# Fitting an antibody to a charged patch of SEC31

Charged side chains are comfortable in water, so a binder that covers them must offer something in return. That is the problem at this site on the protein transport protein SEC31 from Sordariomycetidae, where acidic and basic residues crowd the helices and connecting loops. The binder is an antibody Fv. All structures and binding outcomes here come from computation, not measurement.

Target sequence: MVDTLSRDMQRVASKAPQNFAPQVKDTQKRLNLLFDHLNNEELVKPDTIAQLSQLANALESKNYGEAHQIQVSIHENKTEECGNWMVGIKRLISMSKATP

Starting design: VH: EVQLQESGPSLVKPSQTLSLTCSVTGDSETRFRWSWIRKFPGNKLEYMGYIRAKGRTTYHPSLKSRISITRDTSKNQYYLQLNSVTTEDTATYYCARQYLHYWGQGTSVTVSS VL: DIVLTQSPATLSVTPGDSVSLSCRASQSVDDLLHWYQQKSHESPRLLIKYASESLSGIPSRFSGSGSGTDFTLSINSVETEDFGMYFCQQSDDPLLTFGGGTKLEIK

Here is the predicted structure of the unmutated complex.
């Protein structure tokens, strides 16, 4: 899951217009917060990790509708687990859709 | 629903060690950062530090030489130890769970001769 | 250290008024700023996370705005239960910091 999200973030960063550079940098910062939580086995519970894996696979398959639906489901049902990193997921989906 | 409750002495003499316990009920999940915060007279809040899910700690630099945060996950308890207290450590002490969604009720501690 | 400066220190209002509370950060914290309410003899309660995100169980009259260094908590039509202390708190640095607070009191 982490590798899949990182590959899509790198792809988006390489294709993003110059005027999106601040948003790309902030999105990477927020994804790194998620990766820190995962590496330390904190905050994000196993069932949420499974949903994030499904979201990452949807992004890799360019199924942006499914990715969005999963993101909304996590945000609505996992309020305490959704920290600073959820905005990064939202932005990655949006930027990924704009750079197919 | 998760509940946090602080316990310990309400009065500590200068130069002694303040020891507080945070007891957690209603949830056995340990995958959080567990924090200690204190509120001074005059309503100033200070974040003292936290213990991570895997046991690593991070402390406010001003307290690093005399603070210790520990845990016993089998008892679902988190502990604050503050060495060499002075009257400036008089405060209400809170424990809280990551992103500070859940706070304990607070325990008032006075440091006085 | 990220210093958060809240203003005003005290805000006296009549129930029904709409008010805005300010928090300014010494450096950009993006939207990693959160608002808490603390009533007398109670623990702080999280009102708004990430500058503007609502929480379940918090009345809709509370809203937040801002990003970077300047943030606002708005209360539309203050109710008598809203009086108390309000704190902003940043999470951009893992060592969290709080603002000095704004006391909301009855006029």
């Amino acid at each position: 899951m982490v590798d899949t999200l990182s590959r899509d973030m790198q792809r988006v960063a390489s294709k993003a217009p110059q005027n999106f550079a601040p948003q790309v940098k902030d999105t990477q910062k927020r994804l790194n917060l998620l990766f820190d939580h995962l590496n330390n086995e904190e905050l994000v519970k196993p069932d949420t990790i499974a949903q994030l894996s499904q979201l990452a696979n949807a992004l890799e398959s360019k199924n942006y509708g499914e990715a969005h639906q999963i993101q909304v489901s996590i945000h609505e049902n996992k309020t305490e687990e959704c920290g600073n990193w959820m905005v990064g997921i939202k932005r990655l989906i949006s930027m990924s859709k704009a750079t197919p | 629903e998760v509940q946090l409750q602080e316990s310990g002495p309400s009065l500590v003499k200068p130069s002694q060690t303040l020891s507080l316990t945070c007891s957690v009920t209603g949830d056995s999940e340990t995958r959080f950062r567990w924090s200690w915060i204190r509120k001074f007279p005059g309503n100033k809040l200070e974040y003292m530090g936290y213990i991570r899910a895997k046991g690593r700690t991070t402390y406010h630099p001003s307290l690093k030489s005399r603070i210790s945060i520990t845990r016993d996950t089998s008892k679902n308890q988190y502990y604050l130890q503050l060495n060499s207290v002075t009257t400036e450590d008089t405060a209400t002490y809170y424990c809280a769970r990551q992103y500070l969604h859940y706070w304990g009720q607070g325990t008032s501690v006075t440091v006085s001769s | 250290d990220i210093v958060l400066t809240q203003s005003p220190a005290t805000l006296s209002v009549t129930p029904g008024d709409s008010v805005s509370l300010s928090c300014r950060a010494s450096q950009s914290v993006d939207d990693l700023l959160h608002w808490y309410q603390q009533k007398s003899h109670e623990s702080p309660r999280l009102l708004i996370k990430y500058a503007s995100e609502s929480l379940s169980g918090i009345p809709s009259r509370f809203s937040g705005s801002g990003s970077g260094t300047d943030f606002t908590l708005s209360i539309n039509s203050v109710e008598t239960e809203d009086f108390g202390m309000y704190f902003c708190q940043q999470s951009d640095d893992p060592l969290l910091t709080f603002g000095g607070g704004t006391k909301l009191e009855i006029k």

Numbering is sequential along each chain. Antibody residues are marked VH or VL, and all others belong to the target. Each design is compared with the baseline, the best design so far.

## 1. VH 101

Q: What does H to N at position 101, in VH CDR-H3, do?

A: Predicted binding stays about the same. Histidine rests against E80, while the smaller asparagine only grazes it, so that contact seems to matter little. The starting design remains the baseline.

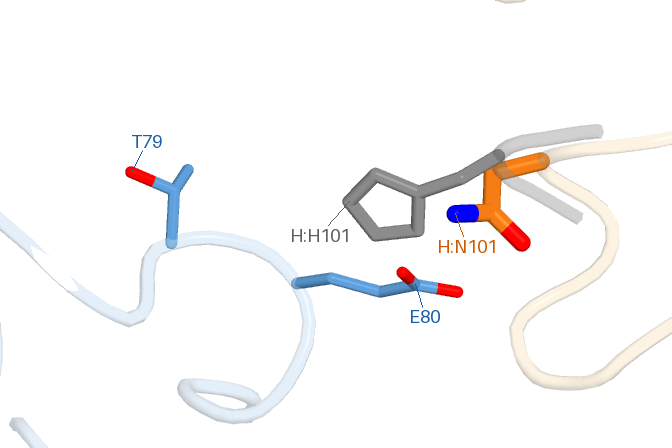
VH H to N at position 101 near T79 and E80, with the old side chain gray, the new one orange and target residues blue. Dashes in these pictures mark polar contacts in a single prediction; some don't hold up in repeat predictions, and the text doesn't count them.

## 2. VH 101 and VL 91

Q: What about H to F at position 101 in VH, with S to L at position 91 in VL CDR-L3?

A: The pair is predicted to strengthen binding, and both changes enter the baseline. Phenylalanine covers T79 as well as E80. Leucine settles against G83, where the absence of a side chain allows close approach, and its backbone hydrogen-bonds to N84, previously the serine's partner. VH R33 loses its salt bridges to D36 and E42. This design alone cannot divide the credit.

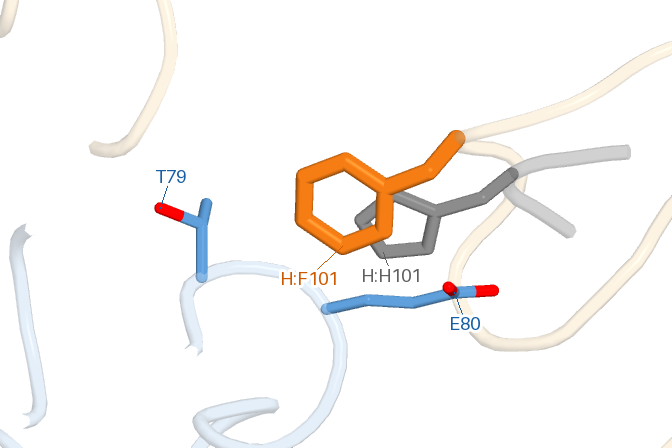
VH H to F at position 101, with T79 and E80.

## 3. VH 52 and VL 32

Q: How does R to Y at position 52 in VH CDR-H2 fare alongside L to E at position 32 in VL CDR-L1?

A: This design is less likely to bind, by the model, so the baseline stands. Tyrosine trades salt bridges with D36 and E42 for packing against E42. Glutamate stays beside N84 and pairs with R30, but VL L91 loses contact with G83. Either change could be responsible.

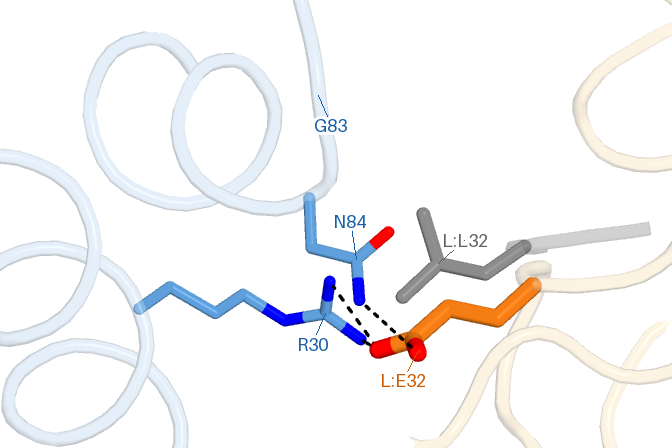
VL L to E at position 32, with R30, G83 and N84.

## 4. VL 50

Q: What follows from Y to H at position 50, in VL CDR-L2?

A: The prediction hardly moves, and tyrosine stays. Histidine gives up packing against H75 and G83 but keeps the hydrogen bond to the G83 backbone, which may be the more useful interaction.

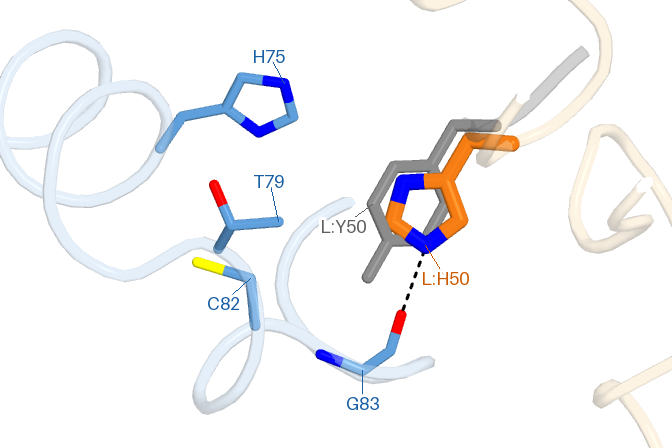
VL Y to H at position 50, with H75, T79, C82 and G83.

## 5. VH 101

Q: What if VH reverts, with F to H at position 101?

A: Modelled binding is essentially unchanged, and phenylalanine is retained. Histidine still meets E80 but loses T79. This suggests that VL L91 supplied more of the gain in design 2.

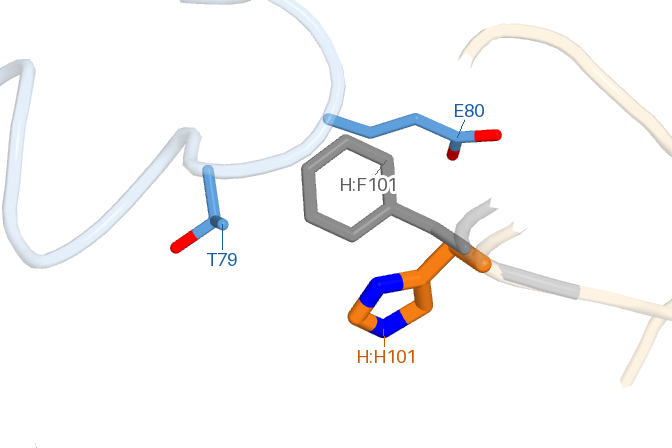
VH F to H at position 101, with T79 and E80.

## 6. VL 91

Q: How does L to V at position 91 in VL compare?

A: The two are about equally likely to bind, by the model, so leucine stays. The shorter valine loses the G83 contact and the backbone hydrogen bond to N84, which it now just brushes. The contacts do not explain this tolerance, though both side chains are nonpolar.

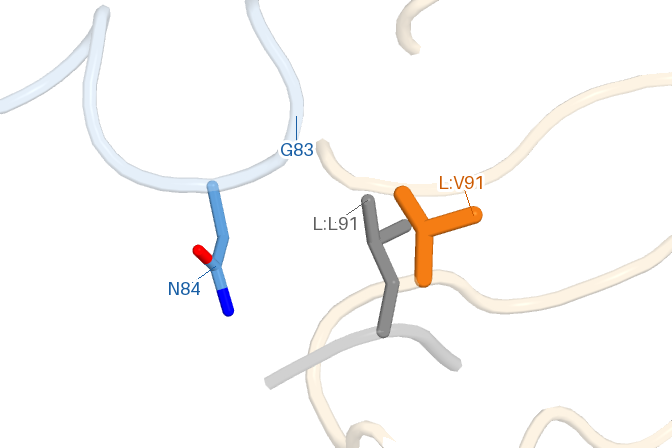
VL L to V at position 91, with G83 and N84.

## 7. VH 54

Q: What does K to N at position 54, in VH CDR-H2, bring?

A: It makes no clear difference to predicted binding and is not kept. Lysine lies against N40, whereas asparagine hydrogen-bonds to it. A positive charge appears optional here.

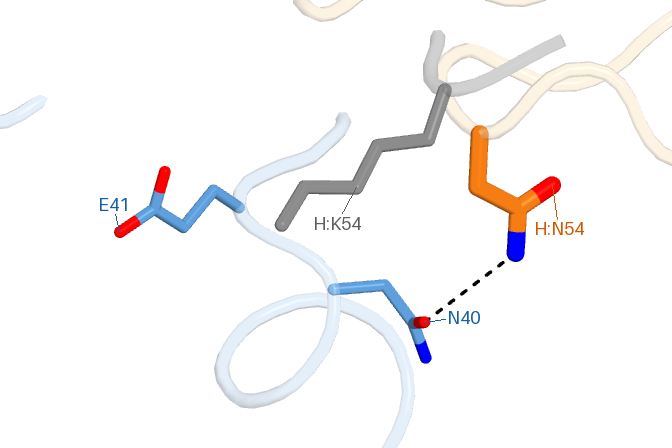
VH K to N at position 54, with N40 and E41.

## 8. VH 102

Q: And Y to N at position 102, in VH CDR-H3?

A: Computed binding holds level, as does the baseline. A hydrogen bond to E80 replaces the ring's packing against it, and VH Q98 gains a bond to the E80 backbone. The exchange looks roughly even.

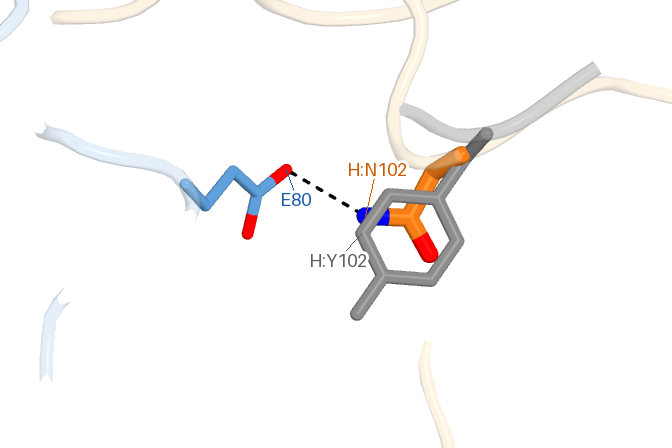
VH Y to N at position 102, with E80.

## 9. VL 32

Q: What happens with L to F at position 32 in VL?

A: The change is predicted to weaken binding and is dropped. The ring adds contact with R30 while staying beside N84, but VL L91 loses its hold on G83 and N84, and VL Y50 leaves H75. The extra bulk may unsettle its neighbours.

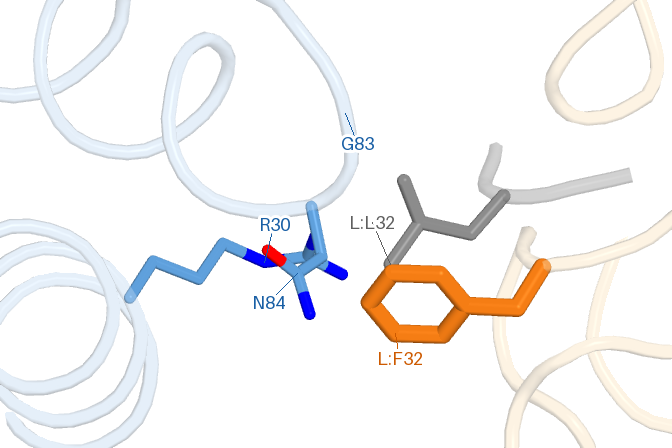
VL L to F at position 32, with R30, G83 and N84.

## 10. VH 54 and VL 50

Q: How does K to Y at position 54 in VH combine with Y to Q at position 50 in VL?

A: Together they make the design less likely to bind, by the model, and neither is kept. The new tyrosine extends from N40 across E41 and E42. Glutamine hydrogen-bonds to H75 but loses the old ring's packing and its bond to the G83 backbone. That loss is a plausible cause, though the changes are not separated.

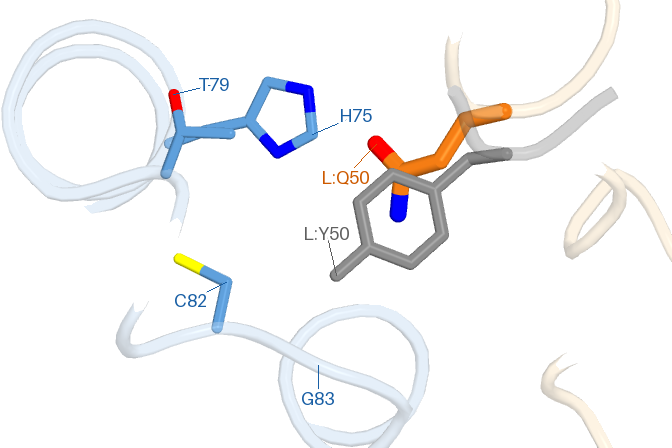
VL Y to Q at position 50, with H75, T79, C82 and G83.

## 11. VH 52

Q: What does R to Y at position 52 in VH do alone?

A: It is predicted to strengthen binding greatly, and joins the baseline. The salt bridges to D36 and E42 again give way to a ring against E42. Meanwhile, VH R56 pairs with E42 and VH R31 hydrogen-bonds to the V44 backbone. Tyrosine may shape this loop contact better while a neighbour supplies the charge.

This also points to VL E32 as the liability in design 3, despite its salt bridge.

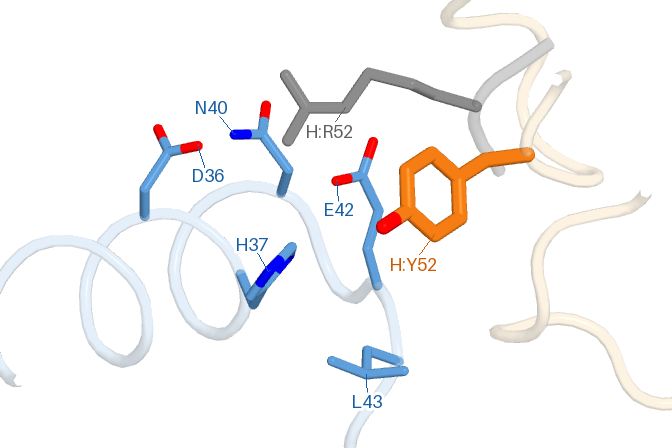
VH R to Y at position 52, with D36, H37, N40, E42 and L43.

## 12. VL 50

Q: What comes of Y to T at position 50 in VL?

A: Predicted binding weakens, so tyrosine remains. In this baseline it lies against H75 and hydrogen-bonds to the T79 backbone. Threonine scarcely reaches H75 and loses the bond, probably because it is too short.

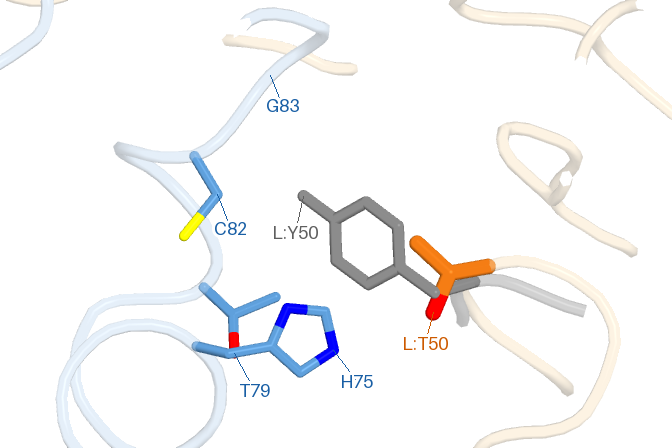
VL Y to T at position 50, with H75, T79, C82 and G83.

## 13. VH 98

Q: What about Q to N at position 98, in VH CDR-H3?

A: The design is more likely to bind, by the model, and becomes the baseline. Glutamine leans against E80 and bonds to its backbone, while asparagine hydrogen-bonds to the E80 side chain. The shorter amide may be better placed to meet the carboxylate.

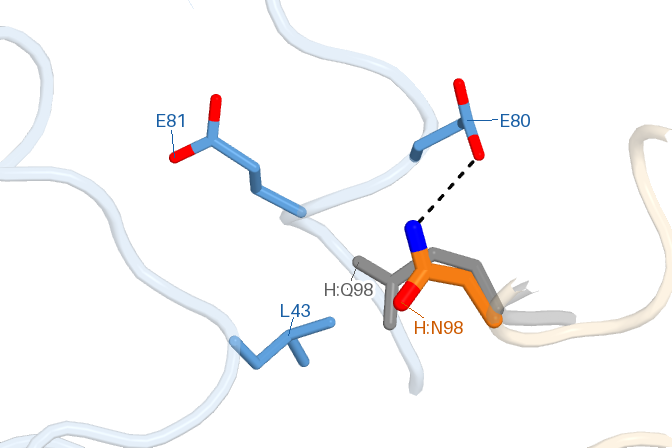
VH Q to N at position 98, with L43, E80 and E81.

## 14. VL 50

Q: How does Y to R at position 50 in VL turn out?

A: Binding is predicted to be much the same, and the baseline holds. Arginine loses the H75 packing but preserves tyrosine's current hydrogen bonds to the T79 and G83 backbones, adding one to the T79 side chain. As with histidine, reaching the backbone seems sufficient.

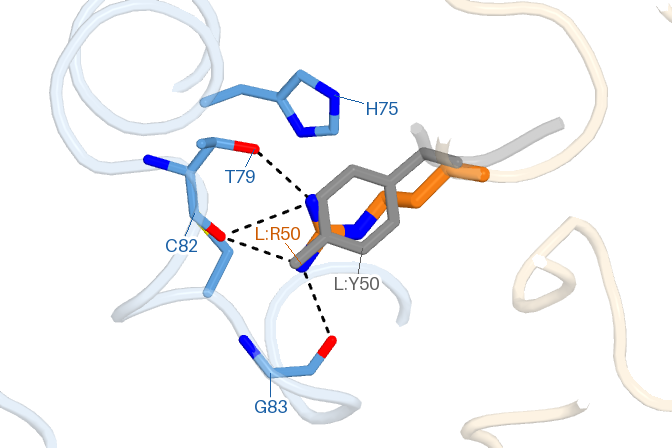
VL Y to R at position 50, with H75, T79, C82 and G83.

## 15. VH 98 and VL 31

Q: What results from N to D at position 98 in VH, plus D to F at position 31 in VL CDR-L1?

A: The design is far less likely to bind, by the model, and both changes are discarded. Aspartate replaces the hydrogen bond to E80 with a like charge close by. Phenylalanine contacts V87 but forfeits a salt bridge to K90, and VL D30 loses its pairing with R30. Repulsion and lost charge pairs could both contribute.

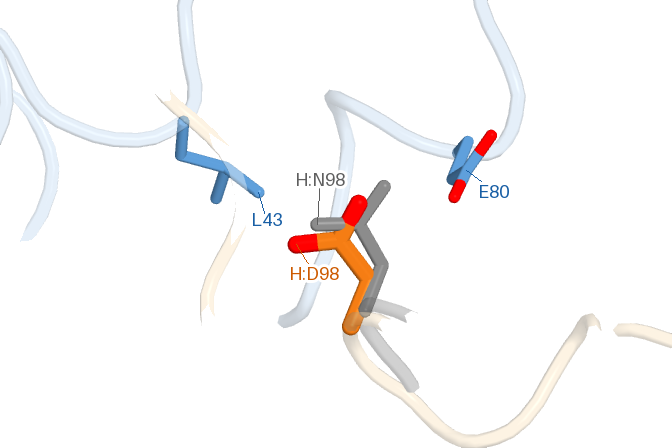
VH N to D at position 98, with L43 and E80.

## 16. VH 29

Q: What does E to Y at position 29, in VH CDR-H1, do?

A: Modelled binding is about even, so glutamate stays. Tyrosine keeps the packing against K45 without the salt bridge, suggesting that this charge pair is dispensable.

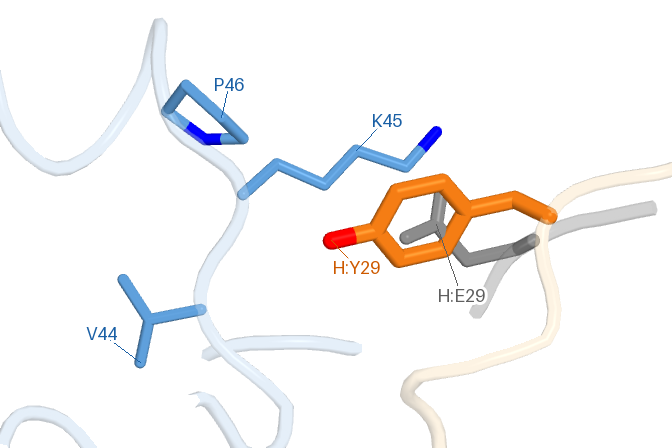
VH E to Y at position 29, with V44, K45 and P46.

## What this target wants

Design 13 is the best overall, with a confidently predicted interface, and is far more likely to bind than the start, by the model. It carries VH Y52, N98 and F101, plus VL L91.

Final design: VH: EVQLQESGPSLVKPSQTLSLTCSVTGDSETRFRWSWIRKFPGNKLEYMGYIYAKGRTTYHPSLKSRISITRDTSKNQYYLQLNSVTTEDTATYYCARNYLFYWGQGTSVTVSS VL: DIVLTQSPATLSVTPGDSVSLSCRASQSVDDLLHWYQQKSHESPRLLIKYASESLSGIPSRFSGSGSGTDFTLSINSVETEDFGMYFCQQLDDPLLTFGGGTKLEIK

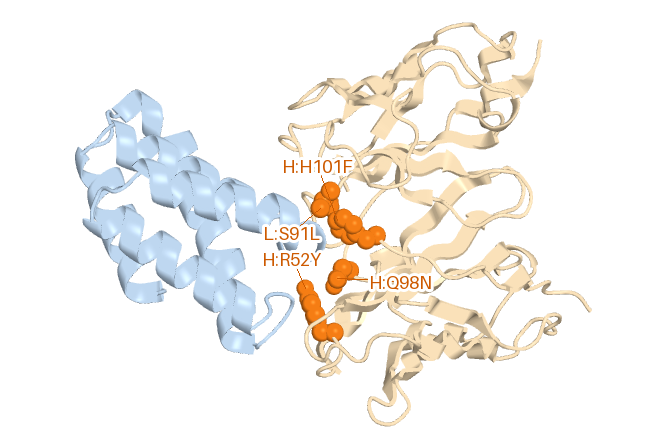
The final complex, with the target pale blue, the binder pale orange and side chains that differ from the start as orange spheres.

At the E41 to V44 loop, the predictions favor tyrosine at VH 52, with VH R56 supplying the charge and VH R31 gripping the backbone. At E80, they favor a short neutral amide at VH 98 beside the salt bridge from VH R97. Near G83 and N84, they favor leucine at VL 32, leucine or valine at VL 91, and a side chain at VL 50 that can hydrogen-bond to the target's backbone. VH 29, 101 and 102 appear more forgiving.

The predictions argue against glutamate or phenylalanine at VL 32, threonine at VL 50, and combining an acid next to E80 with removal of the VL D31 charge facing K90. Even on this charged surface, an added salt bridge does not guarantee stronger predicted binding.